The starting design is a 66-residue minibinder with three helices, set against a bacterial two-component system response regulator.

Target sequence: MSSSEDSLRALVVDDSGATRLRIKSILEKCGFGIIWDSMTGIESVAKCKALNPQLIVINVPDMMGIEVIKRMLSRDNTVKMLIIGRPGQESYIGEAILIGAIDYFLEPFKDEDVAEMVWRIFQ

Starting binder: MRLTKDEVSRIYSELLDILKRLVRRGVSANSDDPYAVAAYIGVSRAILELVDEYYDEVTEYMRERA

The predicted pose of the binder on its target:
């Protein structure tokens, strides 16, 4: 785990409350001690600064989501960004990876697959 | 003339409430109604610009809610 002064912190961004709860549960099992969430990417910009997370798990539903990712990574390029993908979002997923997101996963997903990805990112 | 912390917090929260209402209605940049799209983009940009200009004030507001 990290040093005695910090818990692992994550931010989960998706318009589905069920998805946010599901991802939060996975991240808790991965050892994240502080997990915030947002319904919109727009709201996540300020939350990202306030929380200073190591991991952001974010769905990019449109071009405003791309704008959000650009702003967050320009302010802190050390944050690991993992994209939640849905059918029809392939171009946004691709653009997010080009901007600097580290990886993506697609719905429907298995909890253990996402947990393994997160574990690998923080090796 | 610069907005105060309290003014920024109030404006941010009100704009965000509008955005969330649009999103709950299914509005995005990909929606079919051009007026709904214009509202969504306009509110979104207003929030982003507010955060850019008043970054510390909005960050403090976020931490107070933590």
């Amino acid at each position: 785990m990290s040093s005695s002064e910090d818990s692992l912190r994550a931010l989960v961004v998706d318009d589905s409350g069920a998805t946010r709860l599901r991802i939060k549960s996975i991240l808790e099992k991965c050892g994240f001690g502080i997990i915030w969430d947002s319904m919109t990417g727009i709201e996540s910009v300020a939350k990202c600064k306030a929380l200073n997370p190591q991991l952001i798990v974010i769905n990019v539903p449109d071009m405003m989501g791309i704008e959000v990712i650009k702003r967050m990574l320009s302010r802190d390029n050390t944050v690991k960004m993992l994209i939640i993908g849905r059918p029809g979002q392939e171009s946004y997923i691709g653009e997010a990876i080009l901007i600097g997101a580290i990886d993506y996963f697609l719905e429907p997903f298995k909890d253990e697959d996402v947990a393994e990805m997160v574990w690998r990112i923080f090796q | 003339m610069r907005l105060t912390k309290d003014e920024v917090s109030r404006i941010y929260s009100e704009l965000l409430d509008i955005l969330k209402r649009l999103v709950r209605r299914g509005v995005s940049a990909n929606s079919d109604d051009p007026y709904a799209v214009a509202a969504y983009i306009g509110v979104s940009r207003a929030i982003l610009e507010l955060v850019d200009e008043y970054y510390d004030e909005v960050t403090e507001y976020m931490r107070e809610r933590a």

The binder's first helix lies across target M39, T40, I42 and E43, and the following loop reaches target P61, D62 and Y92. The second helix covers target I42, M63 and M64 and pairs with R71 and R75, while the third runs along target A46, K47, K49 and A50. All structures and binding effects here are model predictions, and experiments might show otherwise.

## Mutant 1: T59V

Binder T59, in the third helix, rests against target K49 and A50. With T59V, predicted binding is about unchanged, and the starting design remains the running best. Valine has nearly the shape of threonine and touches the same residues, so the hydroxyl seems to matter little.

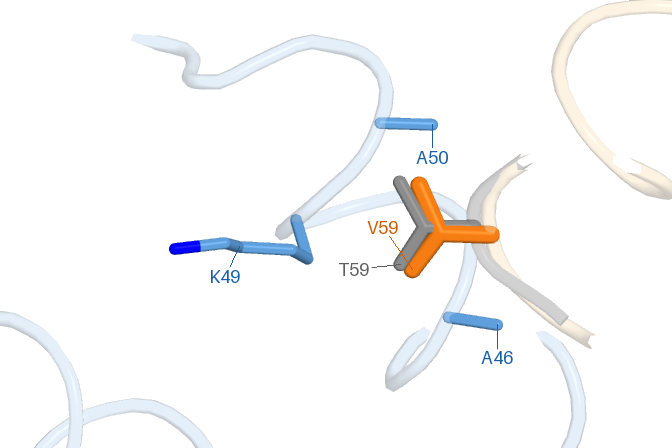
T59V beside target A46, K49 and A50, with the old side chain in gray, the new one in orange and target residues in blue. In every panel, a dashed line is a polar contact in that particular model; some don't hold up in repeat predictions, and the text doesn't count them.

## Mutant 2: L19H

In the first helix, binder L19 lies against target T40 and I42. L19H is predicted to boost binding and becomes the running best. Histidine keeps both contacts and adds a hydrogen bond to T40. Its ring can both pack and bond, which probably suits a spot where a hydroxyl adjoins a hydrophobic side chain.

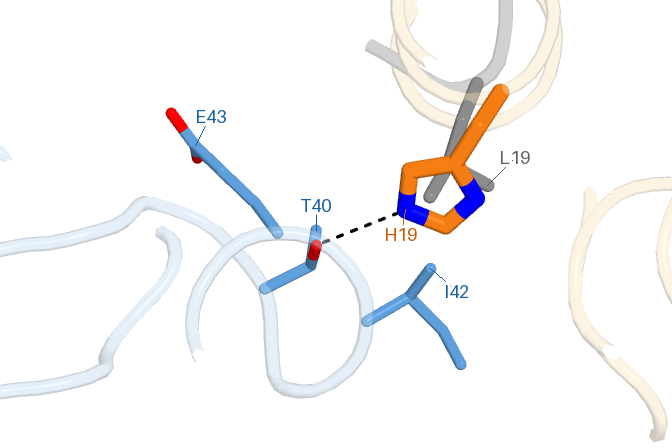
L19H with target T40, I42 and E43.

## Mutant 3: S44I

Binder S44, in the second helix, meets target I42 and M64. S44I is predicted to diminish binding sharply and is dropped. The model finds no reliable placement for this binder. Although the neighbors are hydrophobic, there may be too little room for a larger, branched side chain.

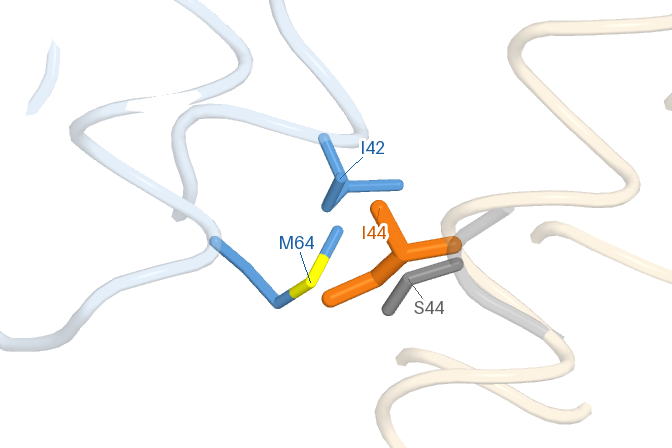
S44I laid onto the earlier design's pose, with target I42 and M64.

## Mutant 4: T59V + M62E

In the running best, binder T59 touches target A50, and binder M62 lies along target A46, K47 and A50. Together these mutations are predicted to boost binding, and both are carried forward.

V59 contacts target A46, K49 and A50. E62 stays against A46 and K47, though close to the like charge of target E43. Binder R65 gains a salt bridge to E43, while binder H19 loses its hydrogen bond. Broader valine packing or the new charge pairing could help. T59V alone was neutral on an earlier background, but M62E is not tested alone, so the credit stays with the pair.

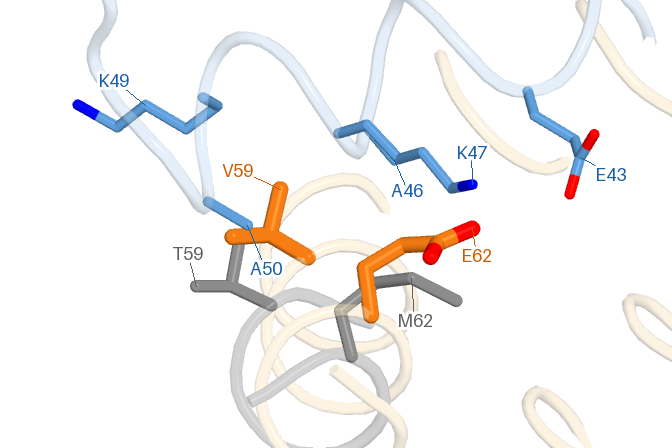
T59V + M62E with target E43, A46, K47, K49 and A50.

## Mutant 5: E62W

Binder E62 sits against target A46 and K47, near E43. E62W leaves predicted binding about level, so glutamate stays. Tryptophan touches all three residues and removes the like-charge pairing, but binder R65 loses its salt bridge. These effects may cancel; either way, the position does not appear to need an acid.

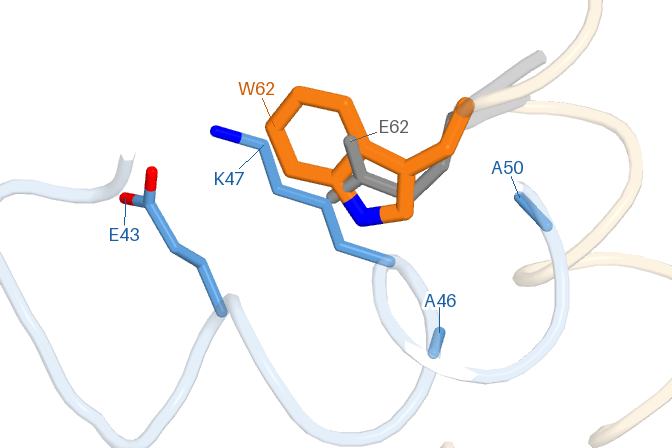
E62W with target E43, A46, K47 and A50.

## Mutant 6: V23I + L48Q

Binder V23 touches target M39, and binder L48 lies against target I42 and R71. Predicted binding falls steeply for this pair, which is discarded. No dependable bound arrangement emerges. A polar amide may be a poor substitute for leucine beside I42, but the extra bulk at position 23 could also contribute.

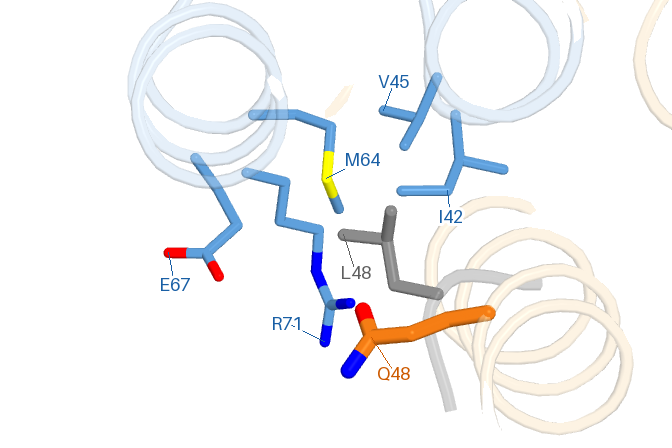
L48Q with target I42, V45, M64, E67 and R71.

## Mutant 7: V58T

Binder V58, in the third helix, contacts target A46. The model predicts no real change in binding for V58T, and valine is retained. Threonine only grazes A46, which suggests that this hydrophobic contact contributes little.

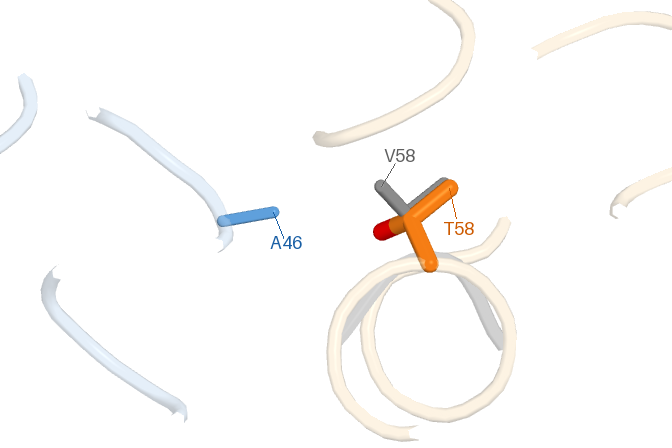
V58T next to target A46.

## Mutant 8: R63M

Binder R63 leans on target A50. R63M is predicted to neither boost nor diminish binding, and the running best stands. Methionine keeps the contact without the charge, so the nonpolar stretch of the side chain may be all that A50 needs.

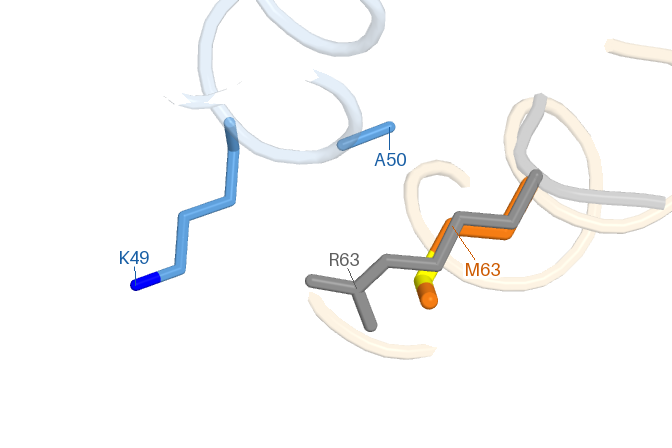
R63M with target K49 and A50.

## Mutant 9: R63K

Binder R63, resting on target A50, now becomes lysine. Predicted binding again holds steady, and arginine is kept. Lysine also reaches A50, consistent with a position that accepts long, flexible side chains whether charged or not.

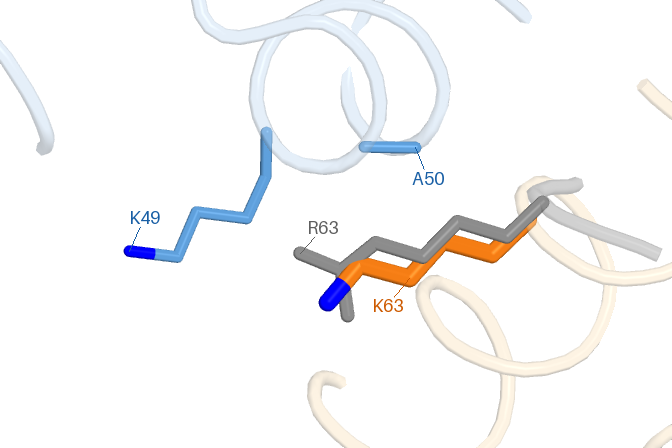
R63K with target K49 and A50.

## Mutant 10: D52W + R65M

Binder D52 forms salt bridges with target R71 and R75. Binder R65 forms one with target E43 and sits near the positive K47. The double mutant is predicted to diminish binding and is set aside. W52 lies against R75, while M65 makes no lasting contact. Losing charge pairs at both sites is a plausible cause, though their shares cannot be separated.

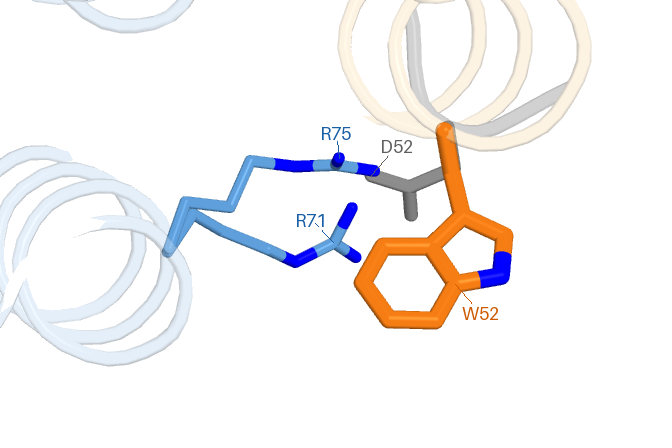
D52W with target R71 and R75.

## Mutant 11: N30L + D52Y

In the loop, binder N30 hydrogen-bonds to the backbone of target P61 and to target Y92, while binder D52 pairs with target R71 and R75. A large drop in predicted binding rules this mutant out. L30 merely rests on target D62, and Y52 hardly reaches R71. Leucine's side chain cannot hydrogen-bond and tyrosine lacks a negative charge, so either lost polar anchor could be responsible.

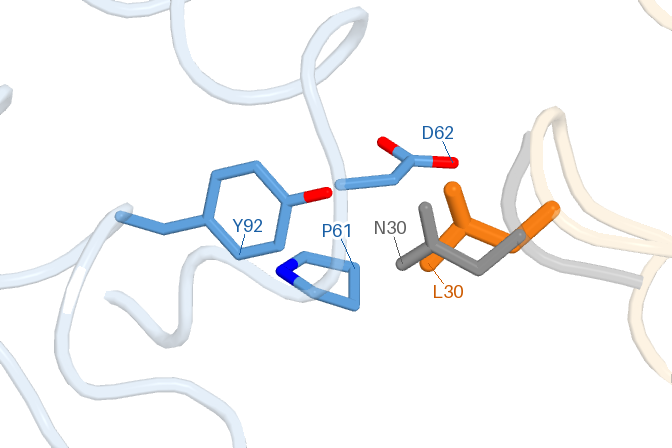
N30L with target P61, D62 and Y92.

## Mutant 12: L16F

Binder L16, in the first helix, sits against target E43. L16F is predicted to diminish binding greatly, so leucine stays. Phenylalanine still touches E43, but the salt bridge from binder K20 to E43 disappears, as do contacts from binder V51 and V58. The rigid ring may disturb how the helices seat, although the contacts alone do not explain so large a loss.

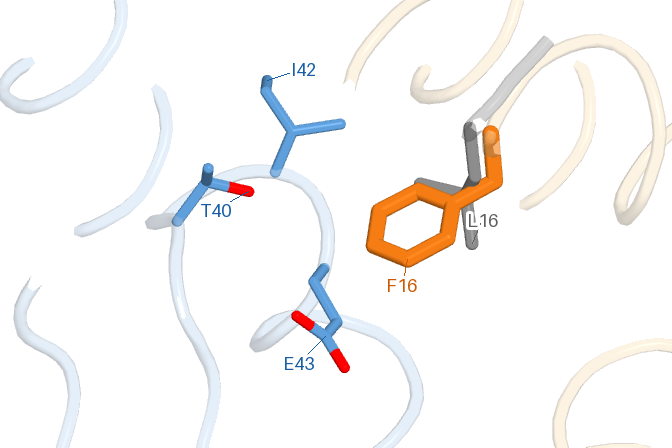
L16F with target T40, I42 and E43.

## Mutant 13: A29R

Binder A29 nestles against target D62 and M63, and its backbone hydrogen-bonds to D62. Predicted binding diminishes with A29R, which is not kept. Arginine might seem a natural partner for D62, yet it holds no stable target contact, and binder N30 loses its bond to target Y92. A long side chain probably keeps the loop from settling in place.

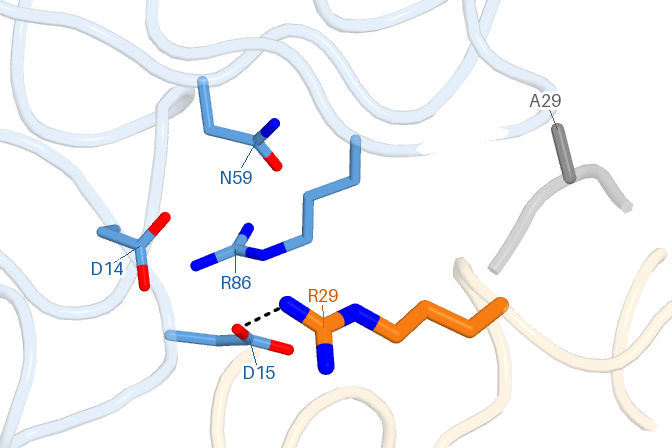
A29R with the old binder laid onto the new pose, showing target D14, D15, N59 and R86.

## Mutant 14: S44L + D52N

Here binder S44 touches target M64, and binder D52 bridges to target R71 and R75. The pair is predicted to diminish binding severely and is left behind. The model cannot place the binder with confidence. Leucine may crowd position 44, as isoleucine seemed to, while asparagine removes the charge facing the arginines.

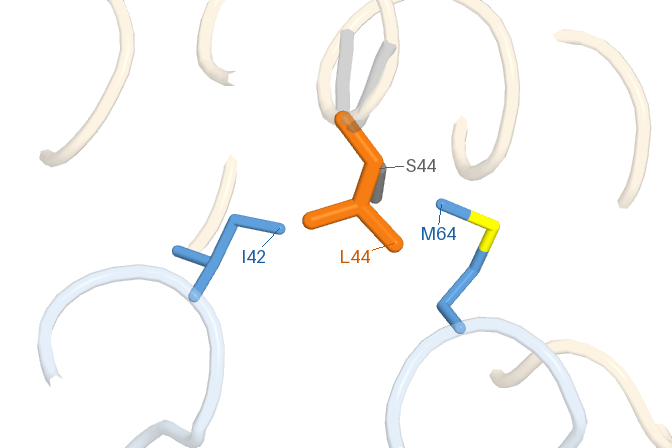
S44L laid onto the earlier design's pose, with target I42 and M64.

## Mutant 15: S44I

S44I returns on a background that now includes T59V + M62E, with binder S44 contacting target M64. Once more, predicted binding drops sharply, and serine remains. The complex again has no trustworthy pose. Seeing this on two backgrounds strengthens the inference that the position needs a small side chain.

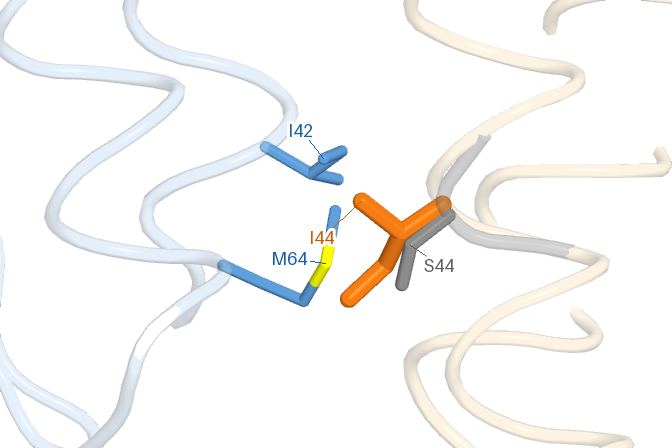
S44I laid onto the earlier design's pose, beside target I42 and M64.

## Mutant 16: L48R

Binder L48 spans target I42 and R71. L48R brings a large predicted loss of binding and goes no further. No convincing complex forms in the model. Arginine would put a positive charge beside both a hydrophobic residue and another arginine. Together with the earlier mutant containing L48Q, this suggests a need for nonpolar packing here.

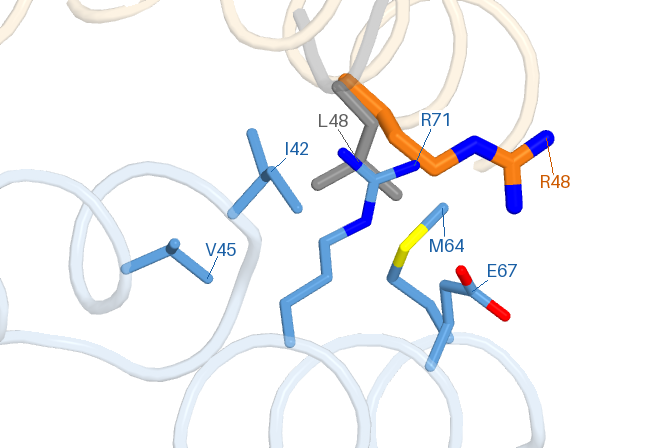
L48R with target I42, V45, M64, E67 and R71.

## Mutant 17: A29E + D52E

Binder A29 touches target D62 and M63 and bonds to D62 through its backbone; binder D52 pairs with target R71 and R75. This combination is predicted to diminish binding, leaving the running best in place.

E29 gains hydrogen bonds to the backbone of target M63 and M64, but it brings its charge close to D62 and loses the backbone bond there. The longer E52 pairs only with R75. Repulsion in the loop, the lost R71 bridge or both may outweigh the new bonds.

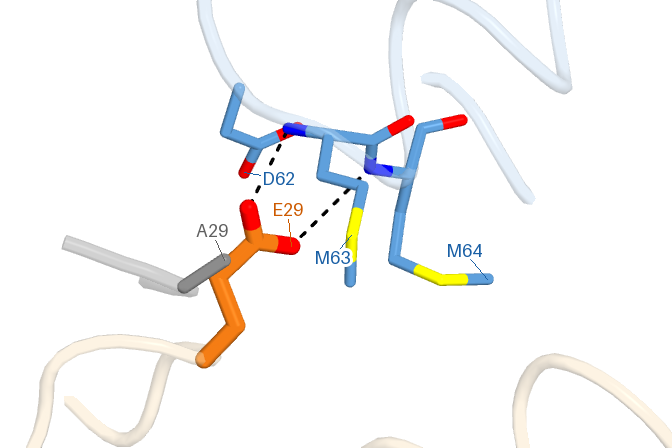
A29E with target D62, M63 and M64.

## Mutant 18: Y12S + D52W

Binder Y12 only brushes target I42, E43 and A46, while binder D52 holds its salt bridges to target R71 and R75. Predicted binding is much diminished, and neither mutation is kept. S12 has no persistent target contact, and W52 lies across target K49, R71 and R75 without offering an opposite charge. The lost bridges may matter, and tyrosine might also support the binder's own fold.

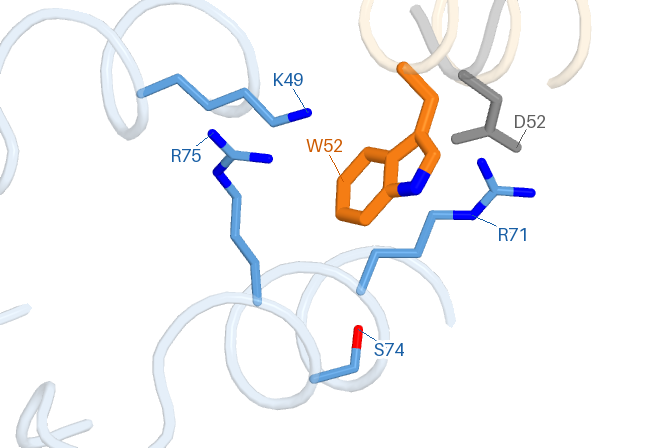
D52W with target K49, R71, S74 and R75.

## Mutant 19: Y55S

Binder Y55, in the third helix, lies against target K49 and R75. The model predicts that Y55S boosts binding, making it the running best. Serine gives up the ring's packing and hydrogen-bonds to K49, so a small polar group may suit this charged patch better. Binder H19 also regains its bond to target T40, but that happens in several weaker-scoring mutants too and is unlikely to explain the gain alone.

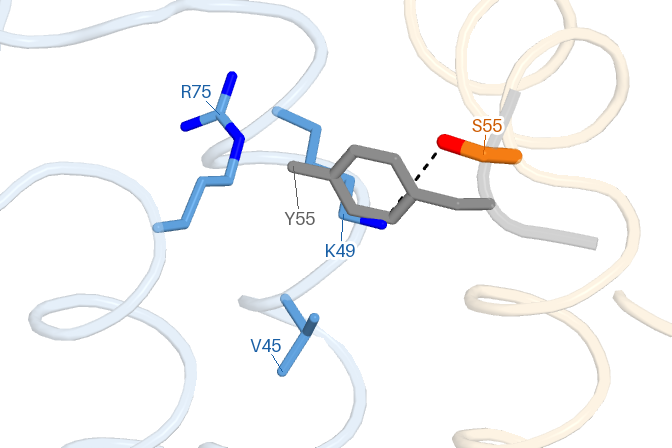
Y55S with target V45, K49 and R75.

## The resulting design

The best design overall carries L19H + Y55S + T59V + M62E. It is predicted to bind far better than the start, with a confidently modelled interface.

Final binder: MRLTKDEVSRIYSELLDIHKRLVRRGVSANSDDPYAVAAYIGVSRAILELVDEYSDEVVEYERERA

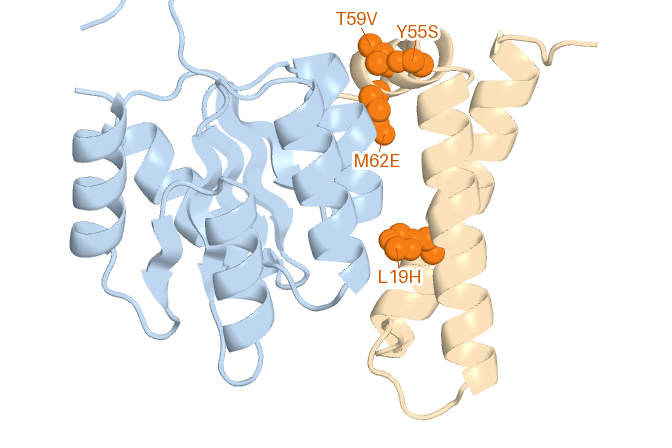
The final complex, with the target in pale blue, the binder in pale orange and side chains that differ from the start as orange spheres.

## What this target wants

The predictions favor a closely fitted center around target I42, covered by binder H19, S44, I47 and L48. Position 19 does well with histidine, which also bonds to target T40. Position 44 appears to need a small residue and position 48 a nonpolar one. Nearby, leucine is favored over phenylalanine at binder position 16, beside the salt bridge from binder K20 to target E43.

Around that center, the predictions favor well-placed polar groups. Binder A29 and Y40 bond to target D62, and binder N30 to target P61 and Y92. Serine at binder position 55 suits target K49. Aspartate at binder position 52, facing target R71, looks worth keeping: every mutant replacing it loses predicted binding, although each also carries another mutation.

The third helix is more forgiving along target A46 to A50, where binder positions 58, 59, 62 and 63 each accept substitutions with little predicted effect. The changes to avoid are added bulk at binder positions 16 and 44, long charged side chains at 29, and polar or positive ones at 48.